Target, a PaaI family thioesterase from Lachnospiraceae bacterium: MEIIEIKEGYAKAVLRVDERKVNPIGSVHGGCLFTLADTTAGSAATSHGVWMTTLDADIHFMRPALHQKTLYAEANEIKRGANISLYSVSITDEEGAELVRATFTFASLHKPIEDMGPDNENR
Binder, a minibinder of 68 residues, as it stands at the start: SKRYRVGLRLSFKADDSDEVIEKEAEKEIDADDDIEKFFEFQNKAAAEFLANIDEPGTFRLSTEIEEV

Here is the predicted structure of the unmutated complex.
């Protein structure tokens, strides 16, 4: 998978589906979809420059990801608290149909992400 | 550097079933050196739990963290 956009409270990723990611009937494994969602939400959560960790996830597999070539994940900040933050994730196919909807709860580790480089505020 | 005991609770309920499938997992992690290992632990546990789940339904993950 590849993170293709990060800005404050937002991230977008793309996943190219291959034979290793699908079950025998051609549906993308739920574990693969979880990893896509968690990584995308984590990128959005850490966009503010502080290390974050996943506490909770609620993930709805609404439709099978059947015969997919490319999937997109989009994470949006619902709320940024001092200690706890909430992010939504939507996973869509190439036609924009939503296959997965998730909510992630992150805890702040209260540790700045050092070595961010000169342009970290507006990624 | 600090060490943590990380506990995971995982569940899945298919839309067409009243049954909830559940699993627990636990690992000790060094927070300063092992942030990526924490992500790997959560992802491996979820991937293994979801490996044979390909139907509509709800997955939940919750994490408990205790300093040791």
């Amino acid at each position: 998978m590849e993170i293709i956009e990060i800005k404050e409270g937002y991230a977008k990723a793309v996943l190219r589906v291959d034979e290793r990611k699908v079950n025998p009937i051609g549906s993308v494994h739920g574990g693969c979809l979880f990893t896509l969602a968690d990584t995308t939400a984590g990128s959005a959560a850490t966009s503010h420059g502080v290390w974050m960790t996943t506490l909770d996830a609620d993930i709805h597999f609404m439709r099978p990801a059947l015969h997919q070539k490319t999937l997109y994940a989009e994470a949006n900040e619902i709320k940024r608290g001092a200690n706890i933050s909430l992010y939504s994730v939507s996973i869509t196919d190439e036609e924009g149909a939503e296959l997965v909807r998730a909510t992630f709860t992150f805890a702040s580790l209260h540790k700045p992400i050092e070595d961010m480089g000169p342009d970290n505020e507006n990624r | 550097s600090k060490r943590y005991r990380v506990g995971l609770r995982l569940s899945f309920k298919a839309d067409d079933s009243d049954e909830v499938i559940e699993k627990e997992a636990e690992k000790e992690i060094d927070a300063d050196d092992d942030i990526e290992k924490f992500f790997e632990f959560q992802n491996k546990a979820a991937a293994e739990f979801l490996a044979n789940i390909d139907e509509p339904g709800t997955f939940r993950l919750s994490t408990e963290i205790e300093e040791v």

Enzymes of this family cleave acyl-CoA thioesters. The site combines a helix, from which Gly30, Gly31, Phe34, Thr35, Asp38 and Thr39 face the binder, with a strand running from Met52 to Phe61. Loop residues, among them Asn23, His29, Trp51, Met62 and Pro64, complete the edges. The surface is thus mostly greasy, with polar spots at Asn23, Asp38 and Asp58.

The starting binder meets this site with one helix and one strand. On its helix, Leu50 sits against the target's Gly30, Gly31, Phe34 and Phe61, Ala46 touches Phe34, Ile35 lies on Trp51, and Asn43 hydrogen-bonds to Asp38. Its strand, residues 57 to 63, pairs backbone to backbone with the target's strand, while Arg60 forms a salt bridge with Asp58. Structures and outcomes alike come from a prediction model; no experiment has tested them.

## Mutant N43Q/A46G

Consider N43Q/A46G, two swaps on the binder's helix. Relative to the starting design, the predicted affinity for the target is raised, and both swaps are carried forward. Asn43 hydrogen-bonds to the target's Asp38; Gln43 keeps that bond, adds one to Thr39 and rests against Thr35. Gly46 gives up most of Ala46's contact with Phe34. The longer side chain at 43 plausibly helps by reaching more polar partners, but the two swaps are not separated.

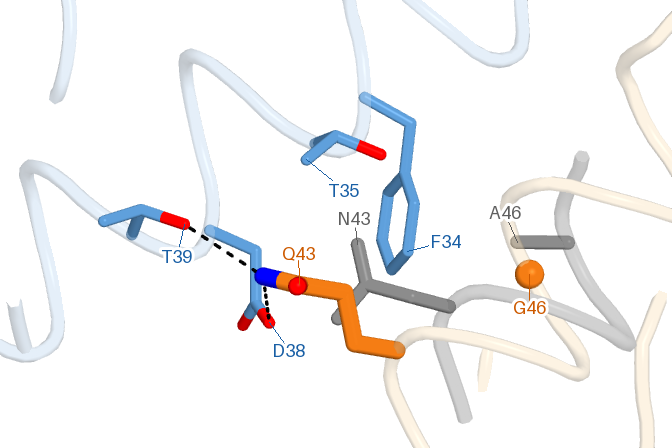
The N43Q/A46G swaps, with the old side chains in gray, the new ones in orange and the target's Phe34, Thr35, Asp38 and Thr39 in blue. Here and below, any dashes link polar atoms that lie close in one sampled model; some don't hold up in repeat predictions, and the text doesn't count them.

## Mutant Q42W/L50R

Introducing Q42W/L50R into the binder lowers its predicted affinity for the target by a large margin, so the best design so far stands. Before the swaps, Gln42 hydrogen-bonds to the target's Thr53 and to the backbone of Thr54, and Leu50 sits among Gly30, Phe34 and Phe61. Afterwards the model finds no binding arrangement it trusts, so no new contacts can be described. A likely contributor is the charge of Arg50, which suits a greasy pocket badly, though Trp42 may share the blame.

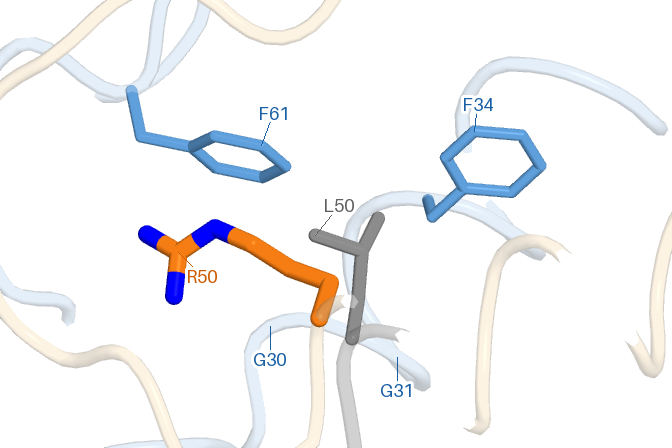
The L50R swap beside the target's Gly30, Gly31, Phe34 and Phe61.

## Mutant F38A/A51L/S62P

Here's what F38A/A51L/S62P does to this binder: it lowers the predicted affinity, and the best design so far is kept. Phe38 lightly touches the target's Thr53, whereas Ala38 reaches nothing steadily. At 51, a backbone hydrogen bond to His29 gives way to side-chain contact with the same residue. Position 62 grazes Leu55 and Asp56 either way. Nearby, the binder's Phe39 leaves Trp51, Met52 and Thr53 for Asp38. The lost greasy contact around 38 and 39 may explain the drop, but the three swaps cannot be told apart.

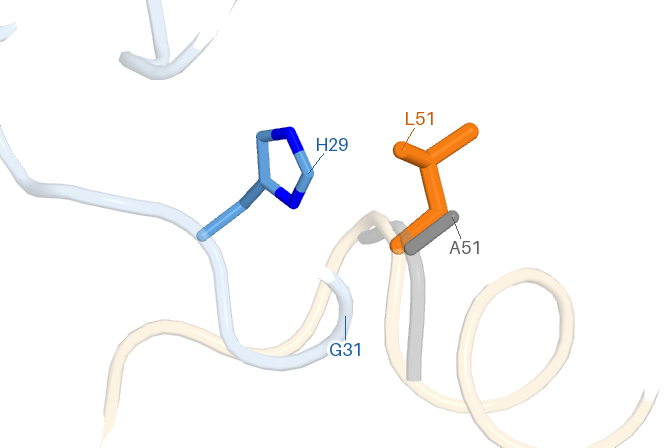
The A51L swap beside the target's His29 and Gly31.

## Mutant R60L/L61S

Following R60L/L61S, this binder is predicted to bind the target about as strongly as before, and the swaps are not carried forward. Arg60 forms a salt bridge with the target's Asp58; Leu60 still lies against Asp58 but cannot carry the charge. Ser61 keeps the backbone pairing with Ala57 and adds a side-chain hydrogen bond to that residue's backbone. This gain may offset the lost salt bridge, although the pair does not show what each swap does alone.

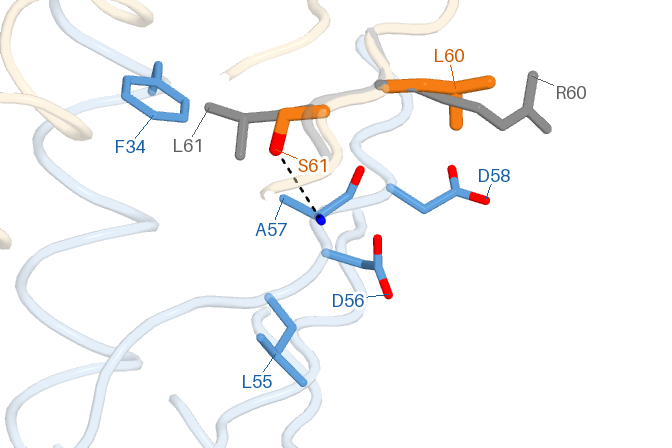
The R60L/L61S swaps beside the target's Phe34, Leu55, Asp56, Ala57 and Asp58.

## Mutant L50F/A51L

It seems that L50F/A51L, when placed in the best design so far, is predicted to be strongly unfavorable to binding, and it is set aside. Phe50 still touches the target's Gly30, Phe34 and Phe61, but the backbone hydrogen bonding between residue 50 and Gly31 is gone. The binder's Ala47 also loses its contact with Gly31. Leu51 keeps the backbone hydrogen bond to His29. The larger ring at 50 may fit poorly against the glycines, with Leu51 a possible accomplice.

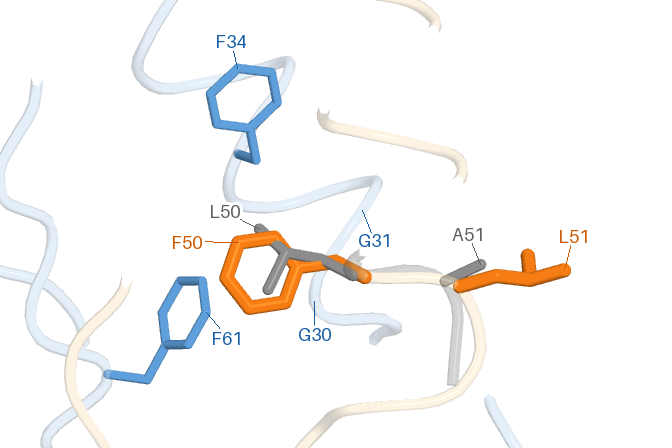
The L50F/A51L swaps beside the target's Gly30, Gly31, Phe34 and Phe61.

## Mutant A47H/F59Q

Following A47H/F59Q, binding to the target is predicted to be greatly reduced, and the best design so far remains in place. His47 stays against the target's Gly31 and gains hydrogen bonds to that residue's backbone and to Thr35. Gln59 keeps Phe59's neighbors, Phe34 and Ile59, along with the backbone pairing. The contacts alone therefore do not account for so large a drop. One plausible reason is that Gln59 places a polar group against greasy residues, but His47 is not cleared.

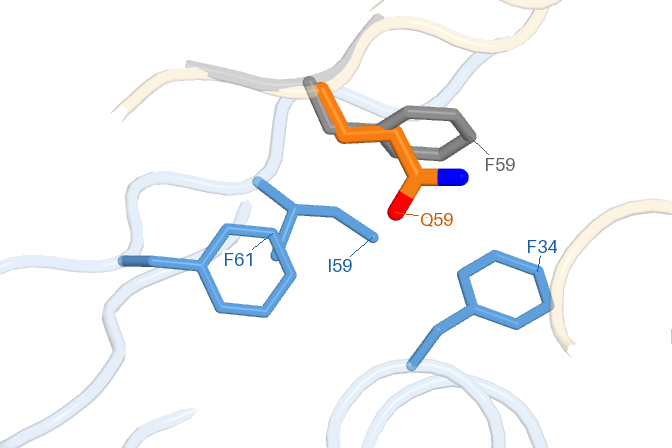
The F59Q swap beside the target's Phe34, Ile59 and Phe61.

## Mutant F12I/D32Y/G46T

Consider F12I/D32Y/G46T. Relative to the best design so far, the predicted affinity for the target is much lowered, and none of the swaps is kept. Ile12 still touches the target's Phe61, and position 32 makes no steady contact before or after. Thr46 presses on Phe34, which Gly46 only brushes. Meanwhile the binder's Phe39 loses Trp51 and Met52, and Gln42 loses its hydrogen bond to Thr53. Added bulk at 46 might disturb the helix's seat, but this combination cannot prove it.

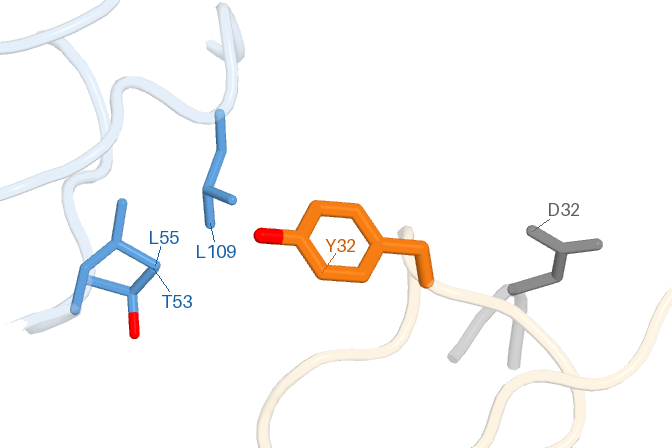
The D32Y swap, with the old binder laid onto the new pose and the target's Thr53, Leu55 and Leu109 drawn.

## Mutant E36I/D54N

Introducing E36I/D54N into the binder roughly keeps its predicted affinity for the target, and the best design so far is unchanged. Ile36 settles on the target's Trp51, which Glu36 does not steadily reach, while the binder's Phe39 gives up Trp51, Met52 and Thr53. Asp54's hydrogen bond to Asn23 is replaced by Asn54's contact with Asn23 and Ser27. Gains and losses appear to balance, perhaps because one greasy side chain takes over from another on Trp51.

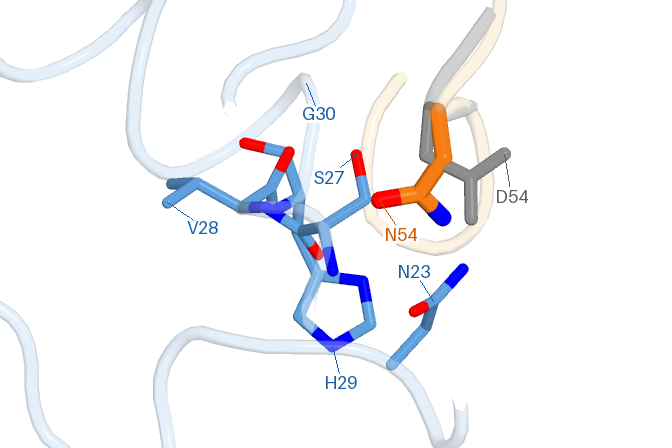
The D54N swap beside the target's Asn23, Ser27, Val28, His29 and Gly30.

## Mutant F39W/L50F/L61F

Here's what F39W/L50F/L61F does to this binder: it lowers the predicted affinity severely, so the best design so far stays. Phe39 lies on the target's Trp51, Met52 and Thr53; Trp39 only grazes Gly42 and Thr54. Phe50 keeps Leu50's contacts and backbone hydrogen bonding, and Phe61 gains Phe34 and Thr54. Contacts from the binder's Phe12, Gln43 and Ala47 disappear. Three larger aromatic side chains may be too much bulk for this interface, though which one matters most is unresolved.

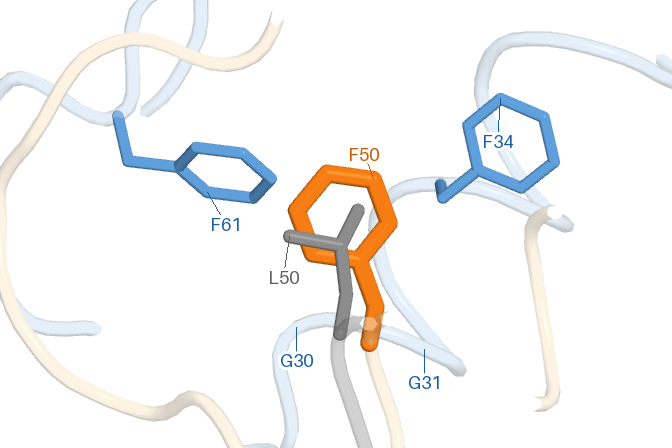
The L50F swap beside the target's Gly30, Gly31, Phe34 and Phe61.

## Mutant E55L

Following E55L, this binder is predicted to bind the target about as strongly as before, and the swap is not carried forward. Residue 55 sits in the loop before the binder's strand and only brushes the target's Phe61, whether it is Glu or Leu. The binder's Glu36 gains contact with Trp51. With so little touching the target at 55, exchanging a charge for a greasy side chain has little to act on.

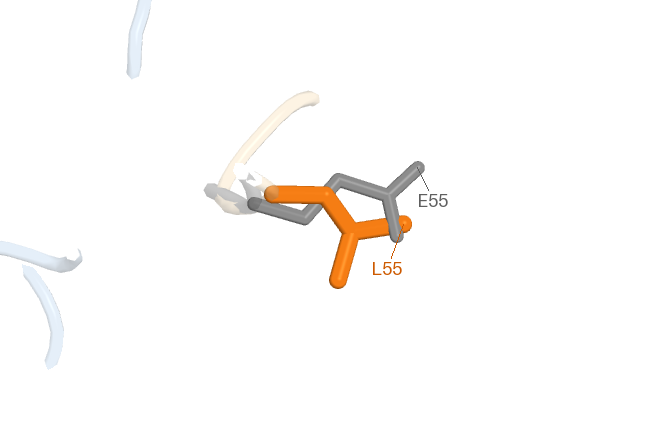
The E55L swap, with no target residue close enough to be drawn.

## Mutant E36D

It seems that E36D, when placed in the best design so far, is predicted to be nearly inconsequential for binding, and Glu36 is retained. Glu36 makes no steady contact with the target, and Asp36 merely skims Trp51. The swap keeps the negative charge and shortens the side chain slightly, so a small effect is unsurprising at the margin of the interface.

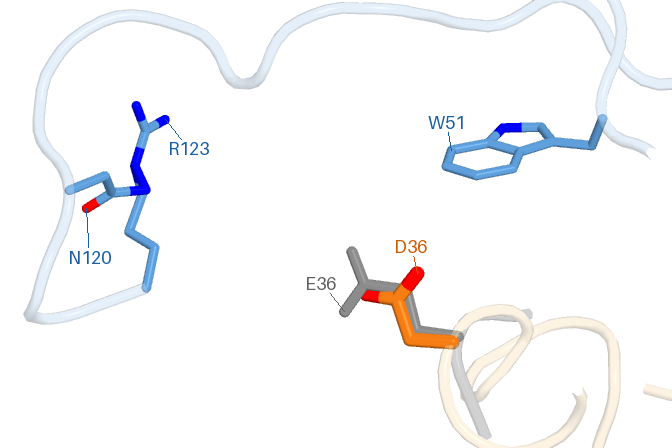
The E36D swap beside the target's Trp51, Asn120 and Arg123.

## Mutant F39L/L61I/S62N

Following F39L/L61I/S62N, binding to the target is predicted to be almost unaltered, and the best design so far is kept. Leu39 holds on to the target's Trp51 and Thr53 but gives up Met52. Ile61 keeps the backbone pairing with Ala57 and adds side-chain contact there, while Asn62 gains a hydrogen bond to Asp56. The binder's Gln42 loses contact with Thr54. The swaps largely preserve the greasy character of 39 and 61, which may be why little changes.

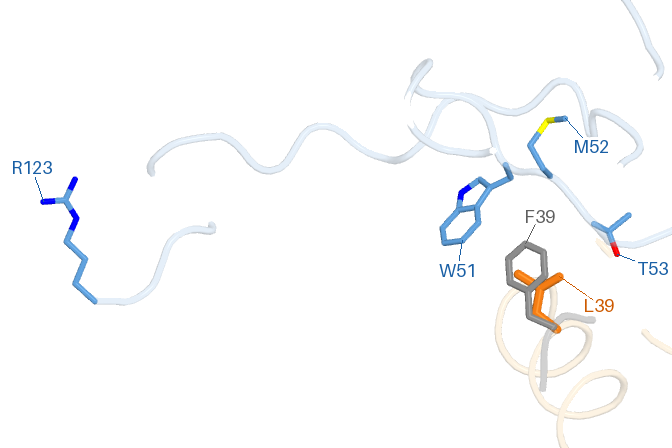
The F39L swap beside the target's Trp51, Met52, Thr53 and Arg123.

## Mutant Q43Y/G46L

Consider Q43Y/G46L. Relative to the best design so far, the predicted affinity for the target is lowered by a wide margin, and both swaps are dropped. Gln43 hydrogen-bonds to the target's Asp38 and Thr39; Tyr43 loses both bonds and only skims Thr35. Leu46 gains contact with Phe34, yet the binder's Phe39 loses Trp51 and Met52, and Gln42 loses its hydrogen bond to Thr53. The lost polar contacts at 43 and the added bulk at 46 are both plausible causes.

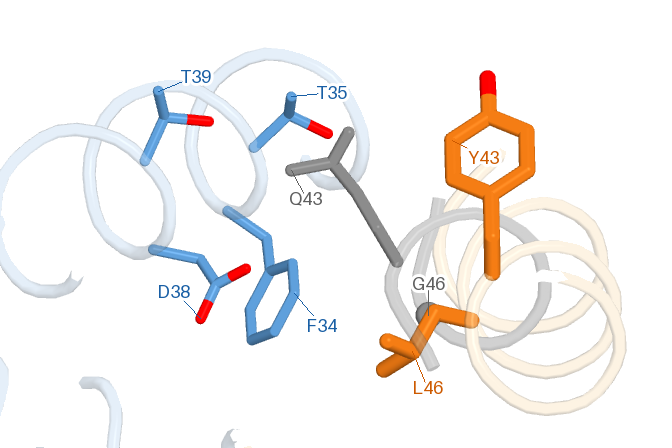
The Q43Y/G46L swaps beside the target's Phe34, Thr35, Asp38 and Thr39.

## Mutant F38L

Introducing F38L into the binder raises its predicted affinity for the target, and Leu38 joins the best design so far. Phe38 only brushes the target's Thr53, while Leu38 rests firmly against it. There are losses too: Gln42 gives up its hydrogen bond to Thr53 and its contact with Thr54, and Thr63 loses a hydrogen bond to the backbone of Leu55. The swap is tested alone, so the gain belongs to it. The smaller greasy side chain perhaps fits better here, though the contacts explain this only in part.

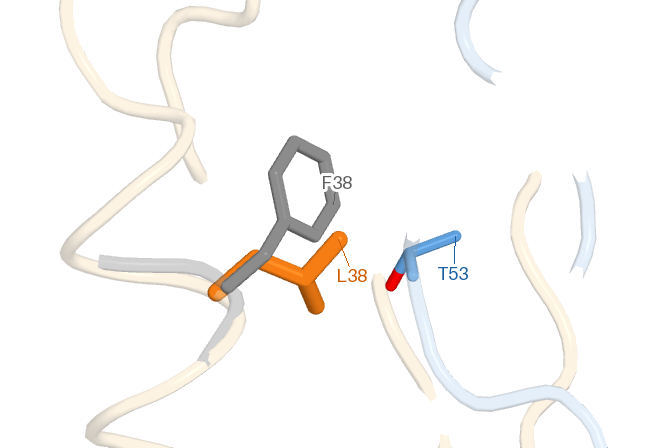
The F38L swap beside the target's Thr53.

## Mutant A47V/L61Q

Here's what A47V/L61Q does to this binder: it leaves the predicted affinity about unchanged, and the best design so far stays as it is. Val47 exchanges Ala47's contact with the target's Gly31 for one with Phe34. Gln61 keeps the backbone pairing with Ala57. Elsewhere, the binder's Phe12, Ile35 and Gln43 lose contact with Phe61, Lys111 and Thr35 respectively. The preserved pairing may help the strand tolerate a polar side chain at 61.

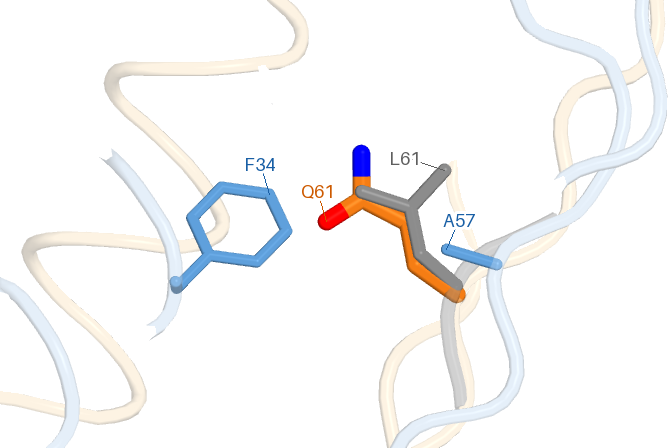
The L61Q swap beside the target's Phe34 and Ala57.

## Mutant F39L/D54Y/S62H

Following F39L/D54Y/S62H, this binder is predicted to bind the target more strongly, and all three swaps are carried forward. In the best design so far, Phe39 only skims the target's Asp38 and Thr39; Leu39 lies on Trp51 and Thr53. Asp54's hydrogen bond to Asn23 gives way to Tyr54's broad contact with Asn23, Ser27, Val28 and His29. His62 hydrogen-bonds to Asp56, and Gln42 regains its bond to Thr53. The large aromatic side chain at 54 probably contributes, but the gain belongs to the trio.

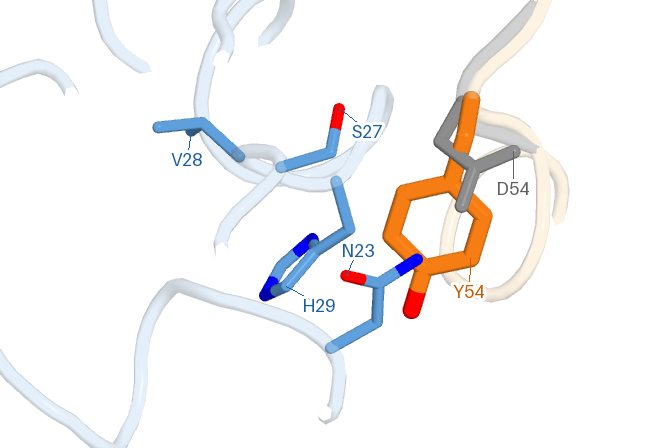
The D54Y swap beside the target's Asn23, Ser27, Val28 and His29.

## Mutant L39Y/G57A

It seems that L39Y/G57A, when placed in the best design so far, is predicted to be unfavorable to binding, and neither swap is kept. Leu39 lies on the target's Trp51 and Thr53, whereas Tyr39 only skims Asp38 and Thr39. Ala57 preserves the backbone pairing with Phe61. The binder's Phe12 loses Phe61, and Gln42 loses its hydrogen bond to Thr53. The lost greasy contact at 39 is a likely reason, although a cost from Ala57 cannot be excluded.

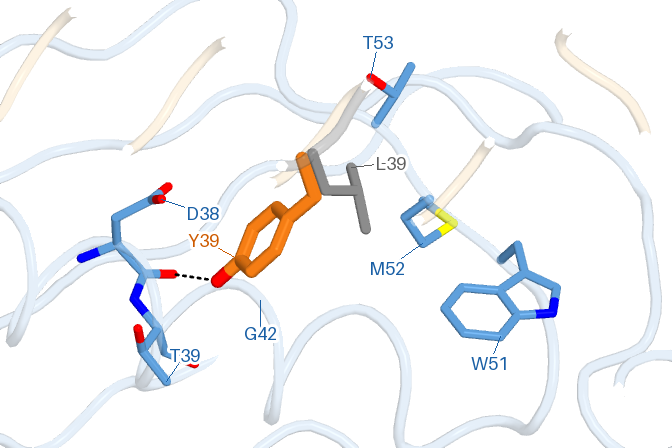
The L39Y swap beside the target's Asp38, Thr39, Gly42, Trp51, Met52 and Thr53.

## The final design

The best design overall is the F39L/D54Y/S62H mutant, which also carries N43Q, A46G and F38L. Its predicted affinity is far higher than that of the starting binder.

Final binder: SKRYRVGLRLSFKADDSDEVIEKEAEKEIDADDDIEKLLEFQQKAGAEFLANIYEPGTFRLHTEIEEV

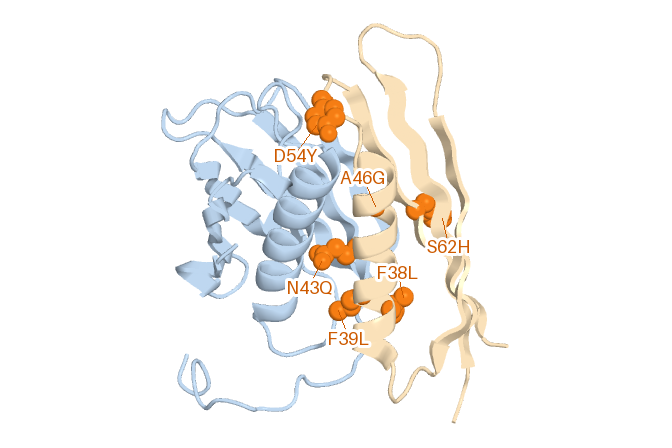
The whole final complex, with the target in pale blue, the binder in pale orange and the side chains that differ from the start as orange spheres.

## What this target wants from a binder

The predictions favor a greasy helix face with polar side chains at chosen points. Position 50 carries much of the interface: Leu suits the pocket formed by the target's Gly30, Gly31, Phe34 and Phe61, while every mutant with Arg or Phe there fares far worse, always alongside other swaps. Leu at 38 is the clearest single improvement. Leu at 39 looks suitable against Trp51 and Thr53, whereas the mutants bringing Trp or Tyr there lose ground.

At 43, a flexible polar side chain such as Gln is favored for reaching Asp38 and Thr39. Position 46 seems best left small, since both mutants that enlarge Gly46 are much weaker in the predictions, though neither isolates it. A greasy residue at 59 also looks prudent.

Along the strand, backbone pairing with the target is worth preserving. Position 61 then appears tolerant of Ser, Ile or Gln, while Phe occurs only in a poor combination. Arg60 offers a salt bridge to Asp58, yet losing it together with L61S costs little. Tyr54 and His62 belong to a favorable trio, so their separate worth remains open. Positions 36 and 55 matter little in the swaps tried. Above all, the predictions advise against charge in the Leu50 pocket and against extra bulk where the helix lies close to the target.